# Redesigning a minibinder for BamE, side chain by side chain

The target is outer membrane protein assembly factor BamE from a Burkholderiaceae bacterium.

Target sequence: MAFALVACDGRGRAYEDLRLMRLTEGESTDQDVRKLFGAPSAVRDINGGKGLVYPLGPEGPYTLLIKIDATGKYQGRENLLTRSNFERVTRGMKEVDVLVMLGRPGHAQKFPLKQQSSWEWRFVDGGTERVFVVTFDERGTVVNAAVEDDPRQSGGR

Starting binder: MNHEDMMRFLAYIEFYNIDRERAKRRLREMDEAARERLRRIARYIYDNPEEVAEPSSYEELLRILEEMLEELDR

Folding the sequences together gives this model.
């Protein structure tokens, strides 16, 4: 990656999607966002407005939260895949609650013998790619949530 | 349109993409009031897919909605 994209958007938000260039804060609308990005993976309420959640890229370690204010106007964006947000995933939450909070996982696995499943989100943590793993029981209830080293990068077959 | 109900609807669309069989099971486990609220949103978006998607995504979205509506009507 020789091109200096990091320098263009800089401030701890090294991800970009070209569709973001089509949005203007305070002018673009909820509908404009949905036409550019499609159906959000999740929608959440924020201070009388809403957040539209979009995982970025097929392998990307970022999930975009696009903020819409109470008047329906775009107000900026941020990344949801952070340690502080992961710490809010607690035992007792349901699959849908986790999707609303974090958006689509990058990977999903099933463990039929344990009657469990897990969802994984790659993210960048201090320059290191790590994986947040949420495990659900057969009823779809979170029984474990943890940040781990990426097992798929650590020499797996 | 209730924001919470739309939020849950969109999460179920994504859940179908992740694990269709578990998503179907969760829909069957819902009580009738929750099923009715979700059914109404699903029908509305089926008739108005531009509300949540770009045209390039319509085929996939509508297919999922057809499966979801079939499950909700069981």

The structures here are all computed, so every effect on binding is a prediction drawn from them rather than a measurement.

## Candidate 1: positions 26 and 53

The binder gets valine in place of both Arg26 and Ala53. Arg26, in the second helix, forms a salt bridge with target Glu95 and hydrogen bonds to the backbone of target Glu138 and Arg139. Ala53, in a loop, grazes target Arg34.

The pair is expected to hurt, so the starting design remains the reference. Neither valine keeps a lasting contact. Losing the arginine's network with nothing in return is a plausible cause, though the two effects cannot be separated.

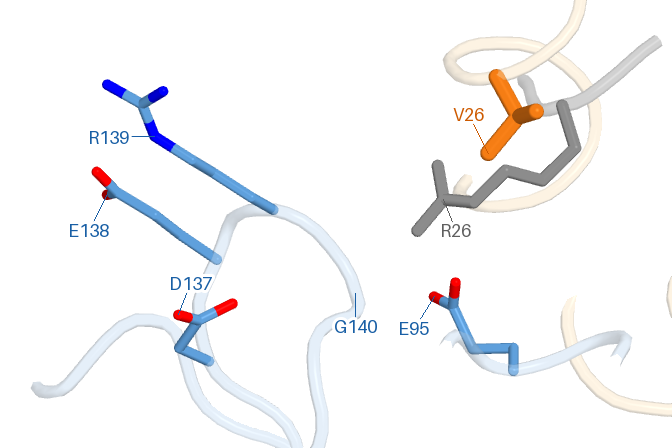
Valine in place of Arg26 near target Glu95, Glu138 and Arg139, with the old side chain gray, the new one orange and target residues blue. The close-ups each come from a single predicted structure, whose polar contacts are dashed; the description keeps to bonds found in a majority of the models.

## Candidate 2: position 50

Valine goes in place of Glu50, a binder loop residue with no persistent hold on BamE.

Predicted binding is essentially unchanged, and the reference stays. Valine also makes no lasting contact, which probably explains why the charge is dispensable.

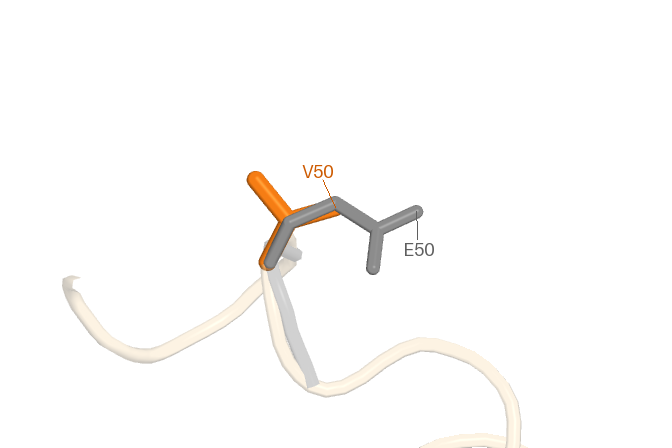
Valine in place of Glu50, with the old binder overlaid on the new pose and no target residue close enough to draw.

## Candidate 3: position 19

This candidate has glutamate in place of Asp19, which sits in the loop after the binder's first helix and pairs with target Lys110.

The replacement is predicted to diminish binding sharply and is dropped. Glu19 hydrogen bonds to target Trp119, but the salt bridge is gone. The charge is the same, so the extra methylene seems to misplace the carboxylate.

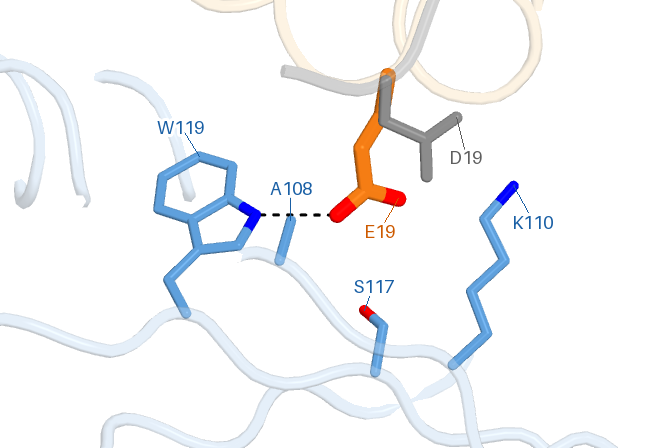
Glutamate in place of Asp19, with target Lys110 and Trp119.

## Candidate 4: position 54

Next is phenylalanine in place of Glu54, a binder loop residue that brushes target Arg34 and Gly38.

This is expected to hurt, and Glu54 stays. The ring only skims target Ala39. It may be costly to leave such a greasy group exposed, but the contacts offer no clear explanation.

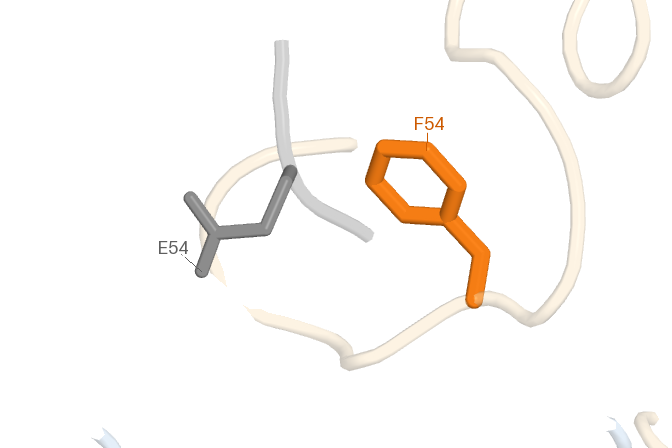
Phenylalanine in place of Glu54, with the old binder overlaid on the new pose and no target residue near enough to show.

## Candidate 5: position 3

Early in the binder's first helix, tyrosine goes in place of His3, which rests against target Asp45.

The larger ring is predicted to diminish binding and is not kept. Tyr3 reaches target Val43, Asp45 and Lys50, but binder Met7 and Ala11 lose their contacts with target Val100 and Val96, respectively. Extra bulk at one end may lever the helix off that hydrophobic surface.

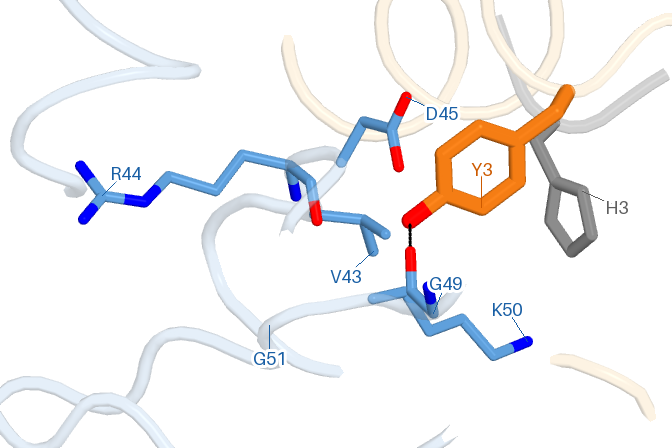
Tyrosine in place of His3, with target Val43, Asp45 and Lys50.

## Candidate 6: positions 7 and 52

The binder takes leucine in place of both Met7, which lies against target Val100, and Val52, a loop residue that grazes target Arg34.

Together they are expected to hurt, leaving the reference as it is. Leu7 only brushes target Arg44, Asp45 and Val100, and Leu52 has no lasting partner. Branched leucine may lack methionine's flexible reach, although either replacement could be responsible.

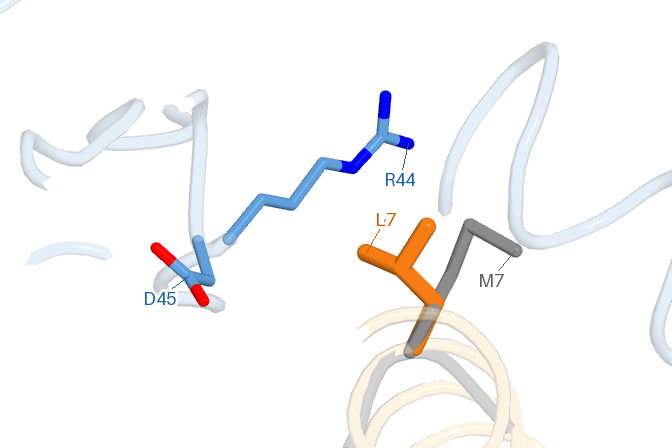
Leucine in place of Met7 near target Arg44 and Asp45, with the old binder overlaid on the new pose.

## Candidate 7: positions 14 and 19

Here the binder has glycine in place of Glu14, a first-helix residue touching target Arg104, and asparagine in place of Asp19, the partner of target Lys110.

The combination is expected to hurt badly and is discarded. The binder cannot be placed reliably on the target, so new contacts are unknown. Removing two negative charges near basic residues could explain this, as could glycine's tendency to loosen helices.

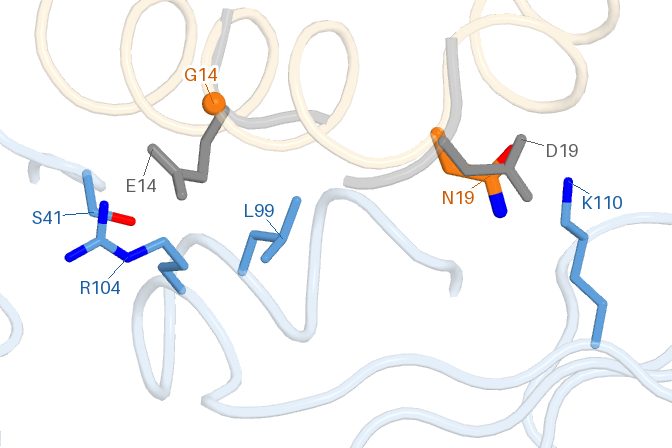
Glycine in place of Glu14 and asparagine in place of Asp19, overlaid on the earlier pose near target Arg104 and Lys110.

## Candidate 8: position 10

Histidine goes in place of Leu10, which leans on target Val43 from the binder's first helix.

This replacement is predicted to boost binding, and the candidate becomes the reference. His10 settles against Ser41 and Ala42 on the same target strand. A flat, partly polar ring may suit these small residues and their backbone better than leucine does.

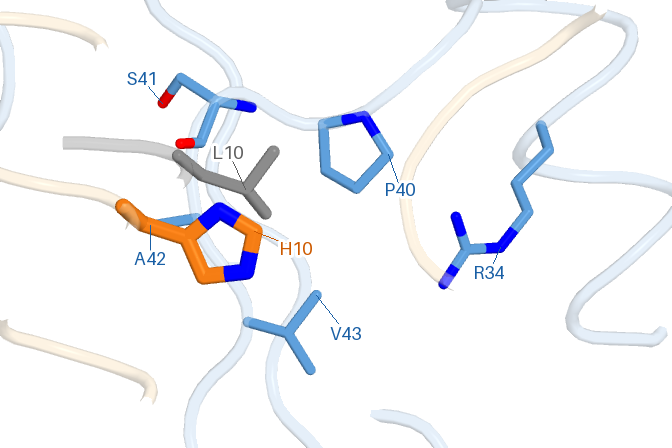
Histidine in place of Leu10, with target Ser41, Ala42 and Val43.

## Candidate 9: position 19

With His10 carried forward, the binder gets alanine in place of Asp19, still paired with target Lys110.

Alanine is predicted to diminish binding greatly, so the aspartate stays. Ala19 holds on to nothing, and binder Arg22 and Arg26 shift, the latter ending up near the like charge of target Lys94. Taken with the glutamate result, this suggests that both charge and length matter here.

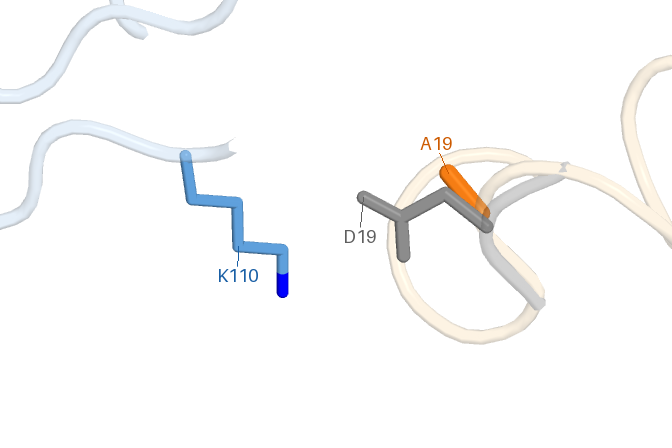
Alanine in place of Asp19, with target Lys110.

## Candidate 10: positions 15 and 22

This candidate combines leucine in place of Phe15 with threonine in place of Arg22. From the binder's first helix, Phe15 nestles against target Glu95, Leu99 and Trp119. From the second, Arg22 forms a salt bridge with target Glu95 and a hydrogen bond to the backbone of target Asp137.

The pair is expected to make little difference and is not adopted. Leu15 keeps Glu95 and Trp119 but loses Leu99, while Thr22 only grazes target Glu95 and Lys110. A new salt bridge between binder Glu14 and target Arg104 may offset the losses.

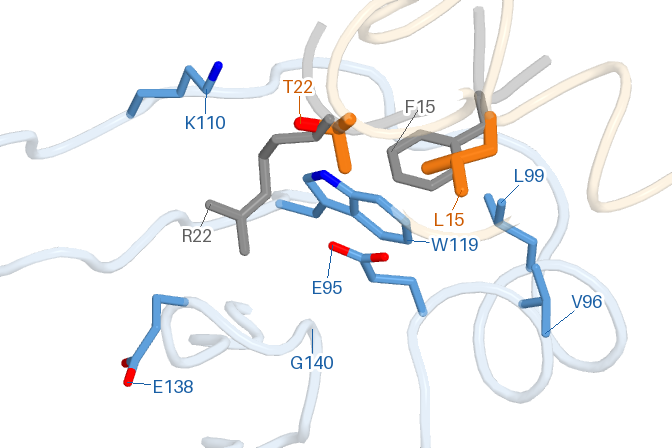
Leucine in place of Phe15 and threonine in place of Arg22, with target Glu95, Leu99, Lys110 and Trp119.

## Candidate 11: positions 3 and 8

The binder's first helix receives leucine in place of His3 and glycine in place of Arg8. In the reference, His3 touches target Asp45 and Arg8 forms a salt bridge with target Asp97.

These replacements are expected to hurt severely, and neither is kept. No trustworthy bound arrangement emerges. Glycine removes a charge pair and may weaken the helix, while leucine is an unlikely match for an aspartate, so both could contribute.

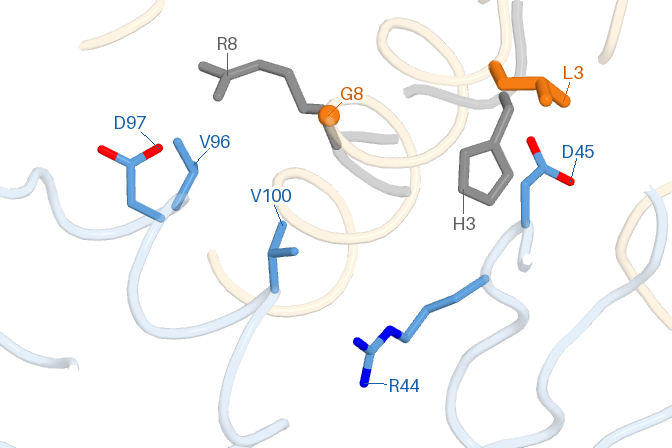
Leucine in place of His3 and glycine in place of Arg8, with target Asp45 and Asp97.

## Candidate 12: position 15

Tyrosine in place of Phe15 adds a hydroxyl to the binder ring that meets target Glu95, Leu99 and Trp119.

The addition is predicted to diminish binding, so phenylalanine remains. Tyr15 keeps those neighbors and hydrogen bonds to Glu95, while binder Arg22 loses its bond to target Asp137. The new bond may not repay the cost of taking a hydroxyl out of water.

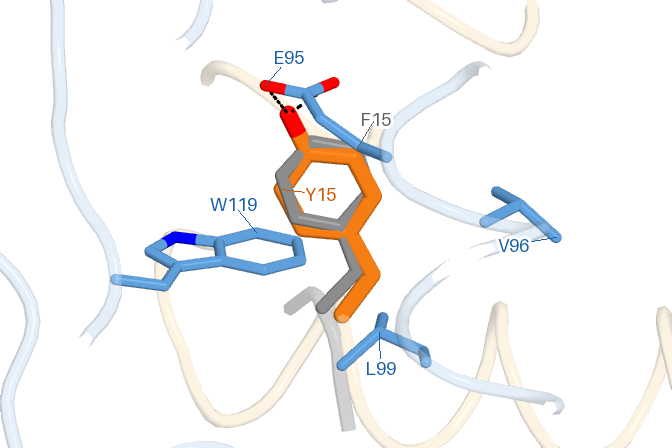
Tyrosine in place of Phe15, with target Glu95, Leu99 and Trp119.

## Candidate 13: positions 3 and 26

The binder gets asparagine in place of His3, next to target Asp45, and phenylalanine in place of Arg26, which engages target Glu95, Glu138 and Arg139.

The pair is expected to help, and it becomes the new reference. Asn3 adds a hydrogen bond to the backbone of Asp45, and Phe26 trades the arginine's network for contact with target Val96. Binder Ala11 reaches target Leu99 and binder Glu14 forms a salt bridge with target Arg104, though binder Tyr12 leaves Val96. The ring may cover hydrophobic surface that valine could not reach, but neither replacement can be credited alone.

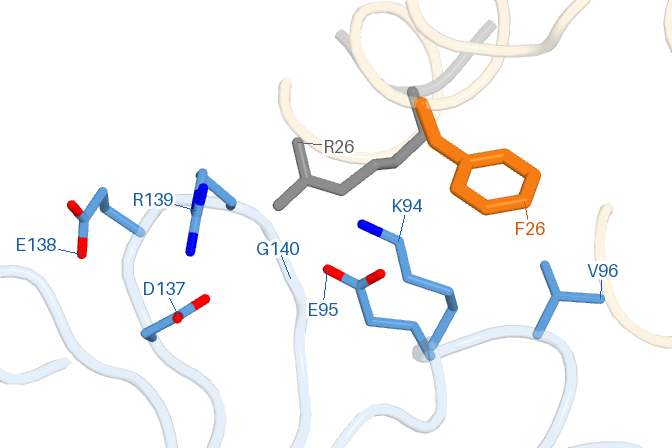
Phenylalanine in place of Arg26, with target Glu95, Val96, Glu138 and Arg139.

## Candidate 14: position 54

Aspartate goes in place of Glu54, a binder loop residue that now just skims target Ala39.

Predicted binding holds about level, and the reference is retained. Asp54 makes the same faint contact, so the length of the acid appears unimportant here.

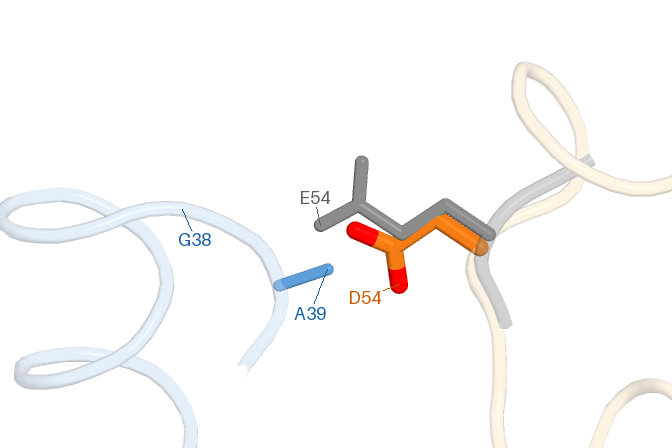
Aspartate in place of Glu54, with target Gly38 and Ala39.

## Candidate 15: positions 8 and 25

This candidate has alanine in place of Arg8 and glutamate in place of Arg25. Binder Arg8 lies along target Val96 and pairs with target Asp97, while Arg25, in the second helix, has no regular partner on BamE.

A large drop in binding is predicted, and both are set aside. Ala8 merely brushes target Val100, Glu25 stays unengaged, and binder Glu14 loses its salt bridge with target Arg104. Position 8 is the likelier cause, given the contacts it gives up.

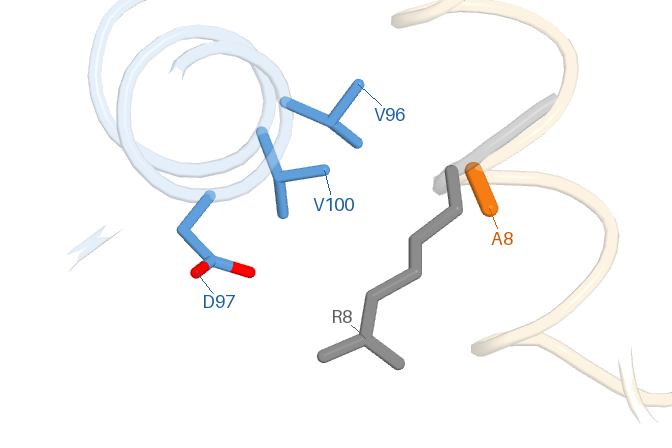
Alanine in place of Arg8, with target Val96, Asp97 and Val100.

## Candidate 16: positions 8 and 54

Alanine in place of Arg8 now accompanies aspartate in place of Glu54. The binder's arginine engages target Val96 and Asp97, and its glutamate grazes target Ala39.

This pairing is predicted to diminish binding steeply, so the reference stands. Ala8 only skims target Val96 and Val100, Asp54 drifts out of contact, and the bridge from binder Glu14 to target Arg104 again disappears. Since Asp54 alone is neutral, the loss points to Arg8, which probably contributes through both its long stem and its charge.

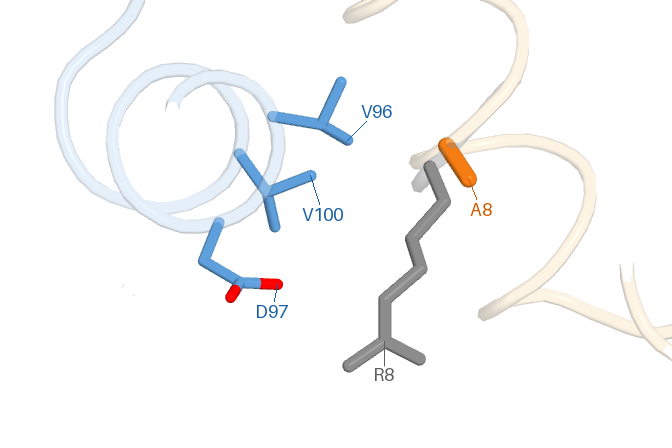
Alanine in place of Arg8, shown beside target Val96, Asp97 and Val100.

## What BamE wants from a binder

The best design is candidate 13, carrying Asn3, His10 and Phe26. It has a confidently modeled interface and is predicted to bind far better than the starting design.

Its sequence: MNNEDMMRFHAYIEFYNIDRERAKRFLREMDEAARERLRRIARYIYDNPEEVAEPSSYEELLRILEEMLEELDR

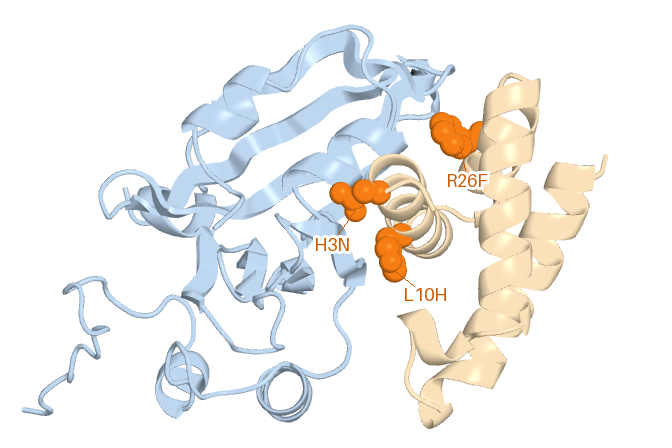
The final complex, with BamE pale blue, the binder pale orange and side chains that differ from the start as orange spheres.

The predictions most strongly favor two charge pairs: binder Arg8 with target Asp97, and binder Asp19 with target Lys110. Binder Glu14 and Arg22 add bridges to target Arg104 and Glu95, though neither is tested alone.

Between these charges, the models favor nonpolar side chains. Binder Met7, Ala11, Phe15 and Ile18 cover the patch formed by target Val96, Leu99, Val100, Pro105 and Trp119. Along the target strand from Ser41 to Asp45, they favor histidine at binder position 10 and a compact polar residue at position 3, with Asn3 supported only in combination with Phe26 against target Val96.

The predictions argue against trimming the binder's Arg8, lengthening or neutralizing Asp19, and putting tyrosine at position 3 or 15. Replacements in the binder loop spanning positions 50 to 54 bring no predicted gain, and phenylalanine at 54 is expected to hurt.